Side-chain swaps in a nanobody against a BON domain protein

The target is a BON domain-containing protein from an Armatimonadota bacterium, possibly a single domain of it: MGSWEDACLEAAVRQSLERDPNMAGSHIQIEVEAGRVCLRGFVRSTRQRERAFSVARNFGGTEGVEGDLLLTP

The starting nanobody is: QVQLQESGGGLVQAGGSLRLSCAASGTTFSAIIEGWYRQAPGKEREFVAAILGEDVTIYADSVKGRFTISRDNAKNTVYLQMNSLKPEDTAVYYCAVSQRGRGSGSFKTYWGQGTQVTVSS

Here is the predicted structure of the unmutated complex.
């Protein structure tokens, strides 16, 4: 029942990151469970890391975003 | 405290178009997801389309390119424009609004009563 909401959030985050030209070269896995957005993977800069979590926070809320993005310049 | 009223359903020939409306009353400004589901006889309720935030739209693969979801904030109404309708689109269409619930990341989802769409060949 809650899984459709999670699927919508995941799709929204994925679409927002994929359409962002500043995120080129990043490889980010997105998982959503009970409204909590988890990002894992690789980014090319700290700016990309900050941007990815900012996008995720737009949908996951104040404490609903977690994960780790490794820096691979 | 959110009430949803669907309208716009009906009988239409294949290839035709319909526009569904979902008028919301009550407190909806905290909605995270606004969207449409449908359920055909003998099948599970399935996702059709959703709008999140200002302009993020998500569609099921089966309706991409044919259906468009939009929102009129002044009227507090969500629309589903359905073009190129097929008999397979026959279903009861429900609008839904989800807010973040209390507790650890839960949702509170409100559903409309449904509106019948029938597409004949």
């Amino acid at each position: 029942m809650g899984s459709w909401e999670d699927a919508c959030l995941e799709a929204a985050v994925r679409q927002s990151l994929e359409r962002d030209p500043n995120m080129a070269g990043s490889h980010i896995q997105i998982e959503v469970e009970a409204g909590r957005v988890c990002l894992r993977g690789f980014v090319r800069s700290t700016r990309q890391r900050e941007r990815a979590f900012s996008v995720a926070r737009n949908f996951g809320g104040t404490e609903g975003v977690e994960g780790d993005l490794l820096l691979t310049p | 405290q959110v009430q949803l009223q669907e309208s716009g359903g009906g009988l239409v020939q294949a290839g035709g178009s319909l526009r569904l409306s979902c008028a919301a009353s009550g407190t909806t400004f905290s909605a995270i997801i606004e969207g449409w589901y449908r359920q055909a006889p003998g099948k599970e309720r399935e996702f059709v389309a959703a709008i999140l935030g200002e302009d993020v739209t998500i569609y099921a693969d089966s309706v991409k390119g044919r259906f468009t979801i939009s929102r009129d904030n002044a009227k507090n109404t969500v629309y589903l424009q359905m073009n190129s309708l097929k008999p397979e689109d026959t279903a009861v269409y429900y609008c839904a609004v989800s807010q973040r619930g209390r507790g650890s990341g839960s949702f509170k989802t409100y559903w409309g009563q449904g509106t019948q769409v029938t597409v004949s060949s």

The site comprises a helical face of the target, running from Trp4 to Gln15, and neighboring loops around Gly35 and Phe59. Numbering is sequential along each chain and follows no antibody scheme. All structures and changes in binding here are computed, and none is measured. Each candidate is built on the incumbent, the best design so far, and compared with it. Swapped residues always belong to the binder, and the residues they touch belong to the target.

1. Phe107 to Tyr. This CDR3 ring lies against target Glu5, Leu9 and Gly35. Predicted affinity improves, and the candidate becomes the incumbent. Tyrosine keeps those contacts, reaches Ala34, and hydrogen-bonds to Asp6 and the Gly35 backbone. Its hydroxyl probably supplies what this polar edge can use, without sacrificing the ring.

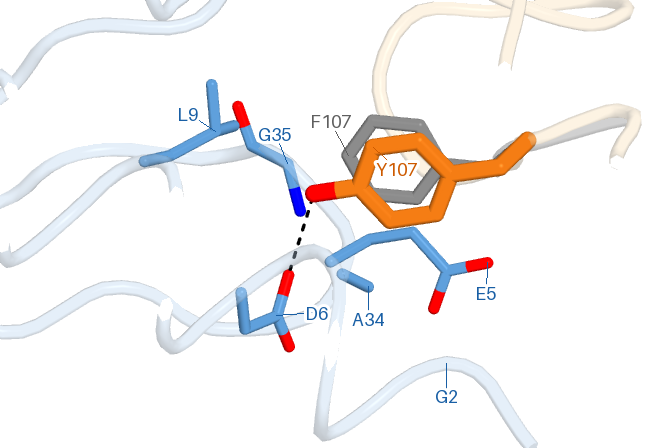
Phe107 to Tyr near Glu5, Asp6, Leu9 and Gly35, with the old side chain gray, the new one orange and target residues blue. Each close-up shows one of several predicted models, with close polar atoms joined by dashes; the discussion ignores those that don't recur across predictions.

2. Val56 to Ala, Ile58 to Val and Thr109 to Asp. In CDR2, Val56 touches target Ala12 and Phe59, and Ile58 touches Ala11 and Ala12. In CDR3, Thr109 meets Trp4 and hydrogen-bonds to Glu5. Predicted binding trails that of the incumbent. Ala56 keeps its partners, Val58 loses Ala12, and Asp109 puts a negative charge beside Glu5. Repulsion and thinner packing are both plausible causes, but the swaps cannot be judged separately.

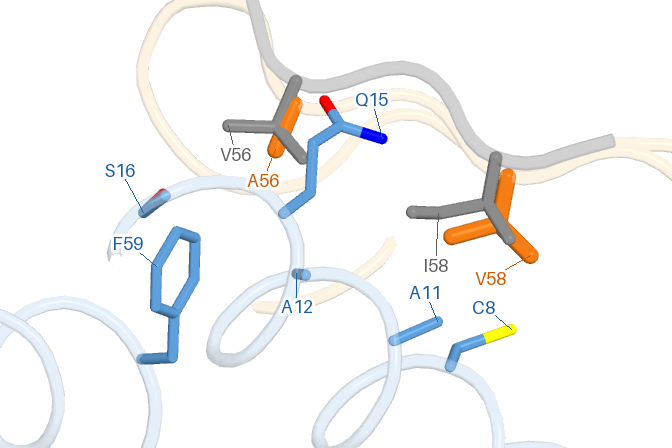
Val56 to Ala and Ile58 to Val, with target Ala11, Ala12 and Phe59.

3. Leu52 to Phe. This CDR2 leucine sits in a hydrophobic patch formed by target Cys8, Leu9, Ala12 and Phe59. The variant behaves as a severely compromised binder in the model. No reliable bound arrangement emerges, so there are no contacts to explain why the ring fares badly in this design.

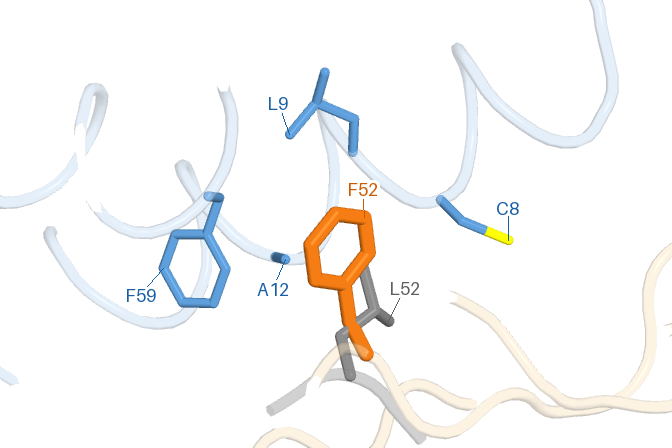
Leu52 to Phe, with target Cys8, Leu9, Ala12 and Phe59.

4. Val56 to Tyr. The valine rests on target Ala12 and Phe59. The swap produces far looser predicted binding. Tyrosine adds contact with Ala11 and a hydrogen bond to Gln15, but binder Thr57 loses its backbone bond to Gln15, and binder Arg100 trades the Phe59 backbone for that of Gly60. The large ring may displace its neighbors, costing more than its new contacts repay.

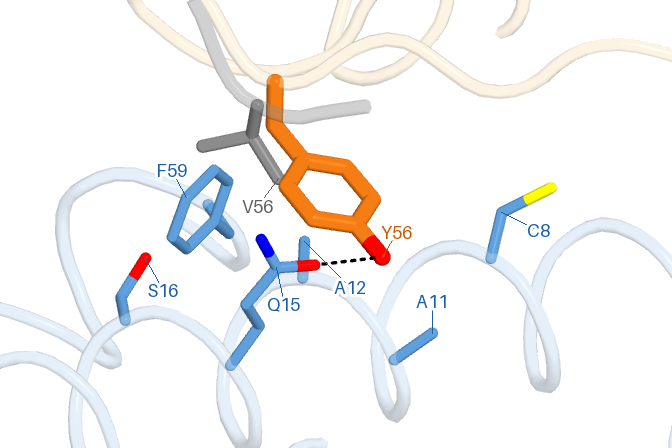
Val56 to Tyr, with target Ala11, Ala12, Gln15 and Phe59.

5. Leu52 to Ile. The leucine contacts target Cys8, Leu9, Ala12 and Phe59. By prediction, the candidate binds about as well as the incumbent, which stays. Isoleucine lets go of Leu9, while binder Ile32 picks it up. That exchange may explain why different branching is tolerated.

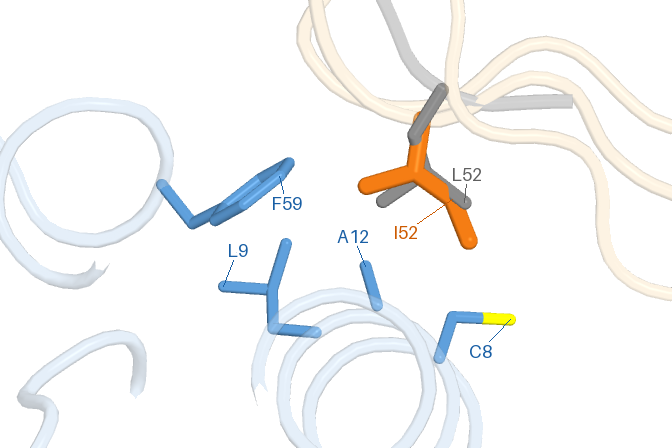
Leu52 to Ile, with target Cys8, Leu9, Ala12 and Phe59.

6. Ile33 to Leu, Ile58 to Thr and Gly105 to Pro. Ile33, in CDR1, touches target Glu5 and Cys8. Ile58 covers Ala11 and Ala12, and Gly105, in CDR3, grazes Ala34. Following these swaps, the target is expected to be bound far worse. Leu33 trades Cys8 for Trp4, Thr58 moves to Cys8, and Pro105 meets Arg36. Binder Thr109 and Trp111 both lose Trp4. Disturbed packing along the helix is a possible cause, though no single swap can be blamed.

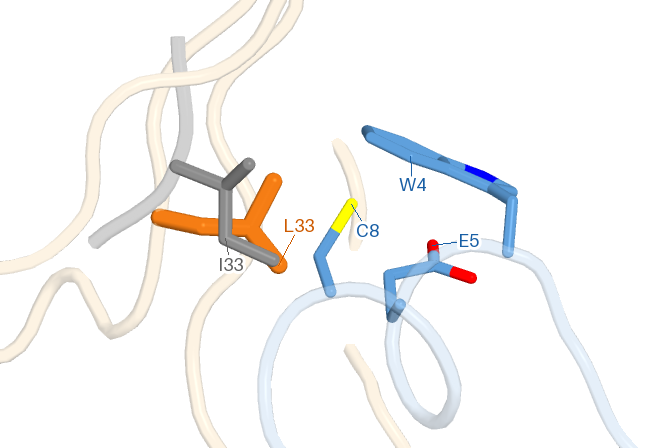
Ile33 to Leu, with target Trp4, Glu5 and Cys8.

7. Glu54 to Asn. This CDR2 glutamate has no lasting contact with the target. Predicted affinity is essentially unaltered, and the incumbent stays. The asparagine only brushes target Asn58, which suggests that the position contributes little here.

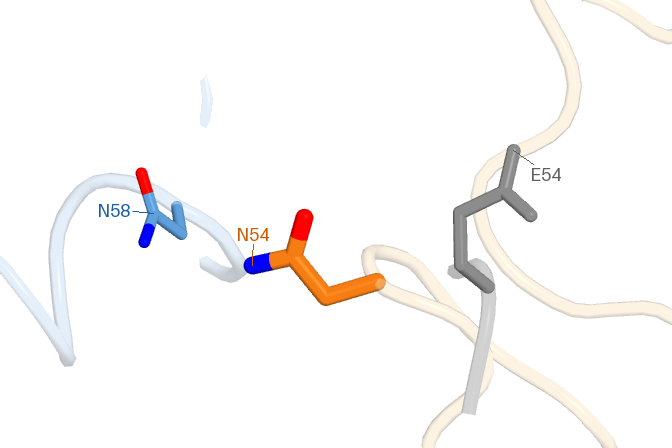
Glu54 to Asn, with target Asn58.

8. Glu54 to Asn, Gly105 to Pro and Thr109 to Ser. Glu54 has no steady partner, Gly105 grazes target Ala34, and Thr109 touches Trp4 and bonds to Glu5. Predicted binding surpasses that of the incumbent, and all three swaps are carried forward. Asn54 brushes Asn58, Pro105 settles against Gly35, and Ser109 keeps the Glu5 bond while binder Ser98 takes up contact with Trp4. Proline may stiffen CDR3 usefully. Asn54 alone made little difference, which points toward the other swaps or the combination.

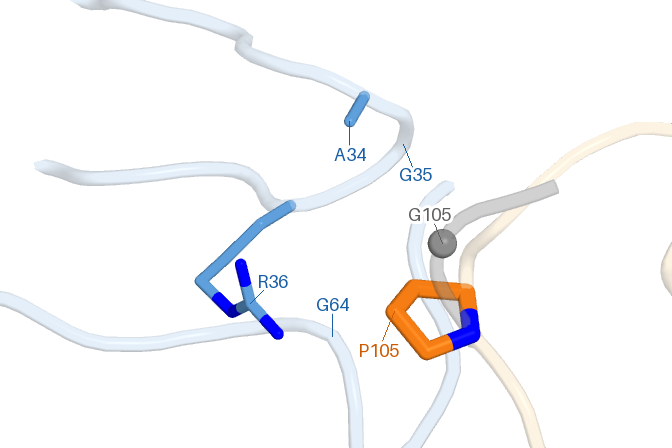
Gly105 to Pro, with target Ala34, Gly35 and Arg36.

9. Tyr107 to Lys. The tyrosine touches target Glu5, Leu9 and Ala34 and bonds to Asp6 and the Gly35 backbone. The variant is modelled as a much poorer binder. Lysine forms a salt bridge with Asp6 and still touches Glu5, but abandons Leu9, Ala34 and Gly35. An opposite charge apparently cannot replace the broad ring and its hydroxyl.

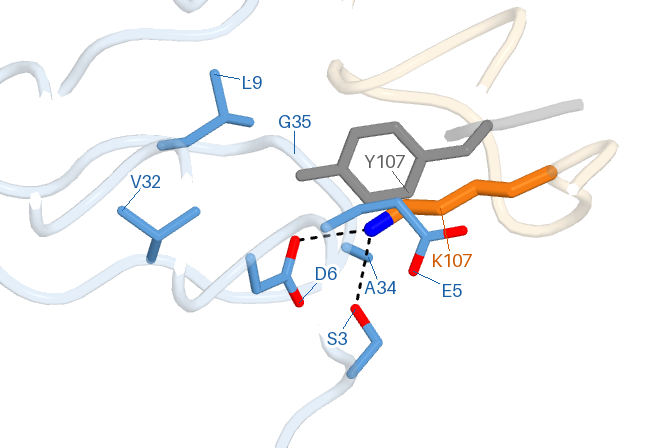
Tyr107 to Lys, with target Glu5, Asp6, Leu9 and Gly35.

10. Ile58 to Glu. The isoleucine now rests on target Cys8 and Ala11. This swap produces far looser computed binding. The complex cannot be placed with confidence, so the reason is conjecture: a carboxylate would shed water against a nonpolar surface and gain little in return.

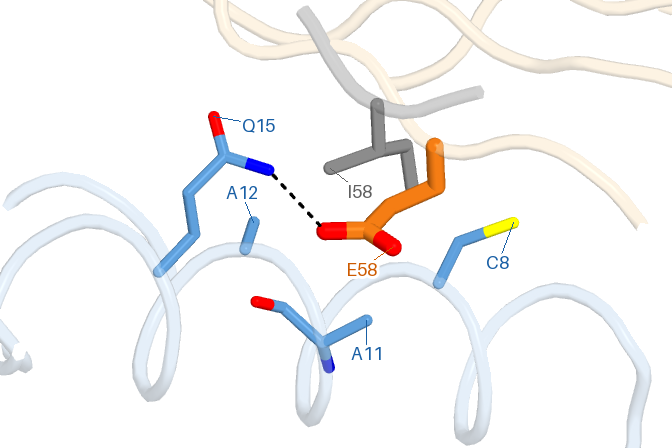
Ile58 to Glu, with target Cys8, Ala11 and Ala12.

11. Val56 to Leu. The valine contacts target Ala12 and Phe59. With leucine in place, the candidate is predicted to bind worse. Both partners remain, although binder Leu52 loses Leu9 and contacts appear elsewhere. These changes offer no clear explanation, but valine's compact shape may simply fit better.

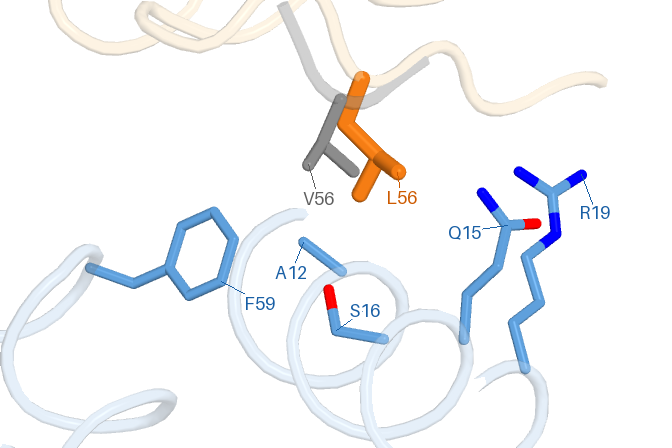
Val56 to Leu, with target Ala12, Gln15 and Phe59.

12. Tyr107 to Phe. The tyrosine spans target Glu5, Leu9 and Ala34, bonding to Asp6 and the Gly35 backbone. Following this reversal, the target is expected to be bound worse than by the incumbent. The ring still meets Glu5, Leu9 and Gly35, but both hydrogen bonds vanish. The hydroxyl thus appears valuable in two different backgrounds.

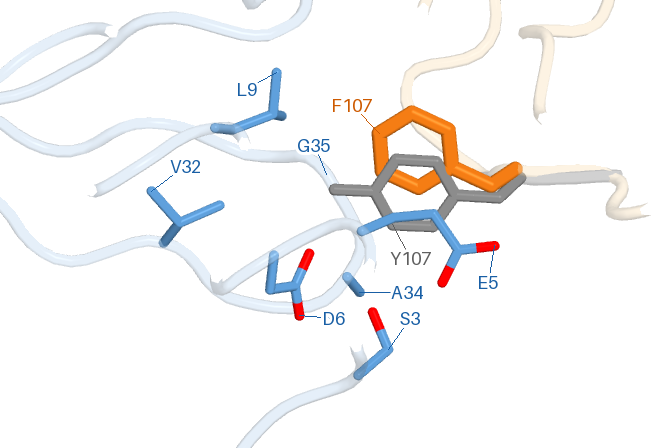
Tyr107 to Phe, with target Glu5, Asp6, Leu9 and Gly35.

13. Val56 to Pro, Pro105 to Gly and Ser106 to Thr. Val56 touches target Ala12 and Phe59, Pro105 lies on Gly35, and its CDR3 neighbor Ser106 skims Ala34. Predicted affinity is compromised. Pro56 loses Ala12, Gly105 only grazes Ala34 and Gly35, and Thr106 remains peripheral. Lost packing or a more flexible CDR3 could be responsible.

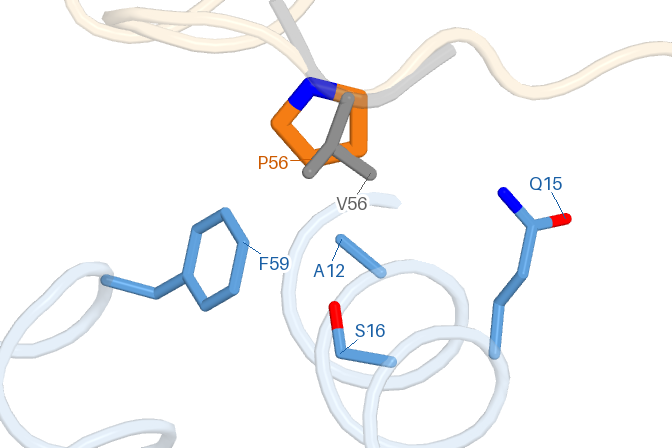
Val56 to Pro, with target Ala12, Gln15 and Phe59.

14. Asn54 to Phe. The asparagine makes only glancing contact with target Asn58. Predicted binding resembles that of the incumbent, which stays. The ring lies against Asn58 and Phe59, while binder Leu52 loses Leu9. Extra contact at this rim seems to bring no net benefit.

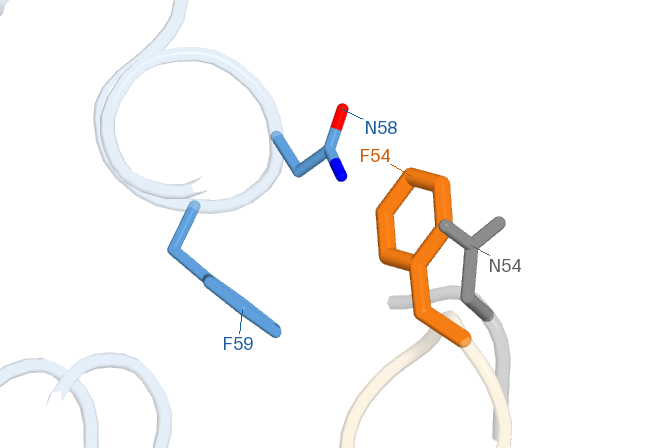
Asn54 to Phe, with target Asn58 and Phe59.

15. Leu52 to Phe. In the present incumbent, the leucine touches target Leu9, Ala12 and Phe59. The variant behaves as an improved binder in the model and becomes the incumbent. The ring reaches Cys8 as well, probably filling the patch more fully, while binder Ile32 gains Gly61 and Ile33 gains Trp4. The same swap fared very badly in candidate 3, before Asn54, Pro105 and Ser109 were present. Its value evidently depends on that background, although which residue matters is unresolved.

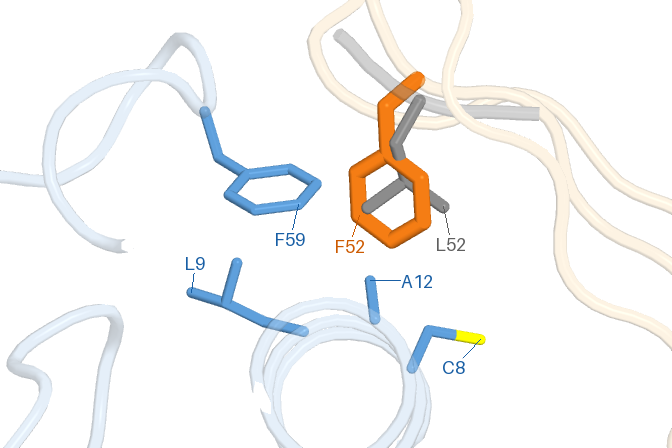
Leu52 to Phe, with target Cys8, Leu9, Ala12 and Phe59.

16. Asn54 to Asp, Tyr107 to Leu and Ser109 to Asp. Asn54 now touches target Phe59 and bonds to the Asn58 backbone. Tyr107 bonds to Asp6 and the Gly35 backbone, and Ser109 to Trp4 and Glu5. Together the swaps produce far looser predicted binding. No dependable complex is obtained. Removing hydrogen-bond donors and adding negative charge near an acidic surface could both contribute.

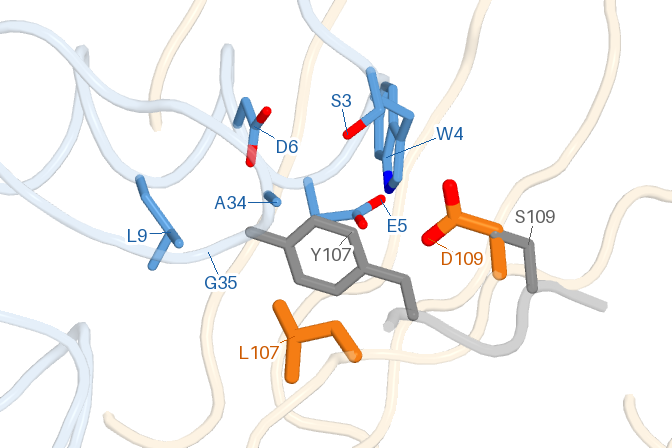
Tyr107 to Leu and Ser109 to Asp, with target Trp4, Glu5, Asp6 and Gly35.

17. Phe52 to Tyr, Ala96 to Thr and Arg100 to Lys. Phe52 covers target Cys8, Leu9, Ala12 and Phe59. In CDR3, Ala96 touches Trp4 and Arg100 bonds to the Gly61 backbone. The candidate is predicted to bind far worse. Tyr52 bonds to the backbone of Cys8 and Leu9 but loses its packing against Leu9. Thr96 keeps Trp4, and Lys100 merely skims Gly60 and Gly61. A hydroxyl in the hydrophobic patch and the lost arginine bond are both suspects.

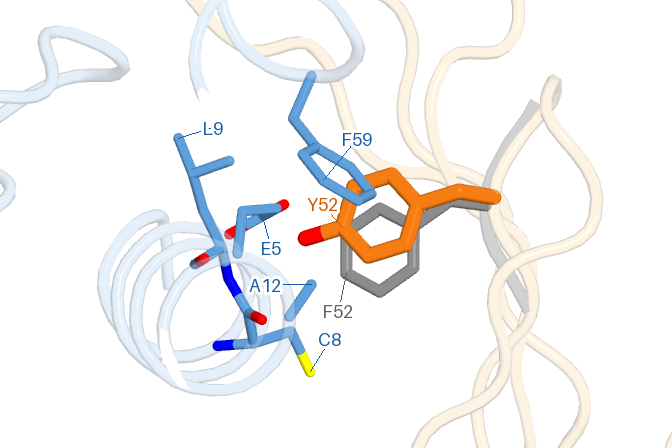
Phe52 to Tyr, with target Cys8, Leu9, Ala12 and Phe59.

The best design overall is candidate 15, which carries Phe52, Asn54, Pro105, Tyr107 and Ser109. Its interface is modelled with confidence, and its predicted binding is far better than that of the start.

Its sequence is: QVQLQESGGGLVQAGGSLRLSCAASGTTFSAIIEGWYRQAPGKEREFVAAIFGNDVTIYADSVKGRFTISRDNAKNTVYLQMNSLKPEDTAVYYCAVSQRGRGSPSYKSYWGQGTQVTVSS

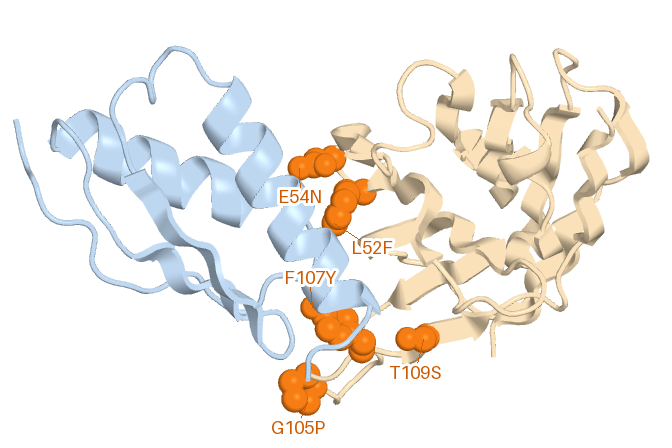
The whole final complex, with the target pale blue, the binder pale orange and side chains that differ from the start as orange spheres.

The predictions favor close hydrophobic cover of target Cys8, Leu9, Ala11, Ala12 and Phe59. Binder position 52 takes leucine or isoleucine, and does better with phenylalanine once Asn54, Pro105 and Ser109 are present. Valine is preferred at 56 and isoleucine at 58, while 54 appears tolerant. Target Trp4 is enclosed by binder Ile33, Tyr37, Ala96 and Trp111, whose individual importance is untested.

At the polar edges, the predictions favor hydrogen-bond donors: binder Tyr107 for target Asp6 and Gly35, and a small hydroxyl side chain at 109 for Glu5. The best design also retains binder Arg100 against the Gly61 backbone and Thr57 against Gln15. They disfavor larger side chains at 56, glutamate at 58, and phenylalanine or lysine in place of Tyr107. Aspartate at 109 and tyrosine at 52 also look best avoided, though both were seen only alongside other swaps.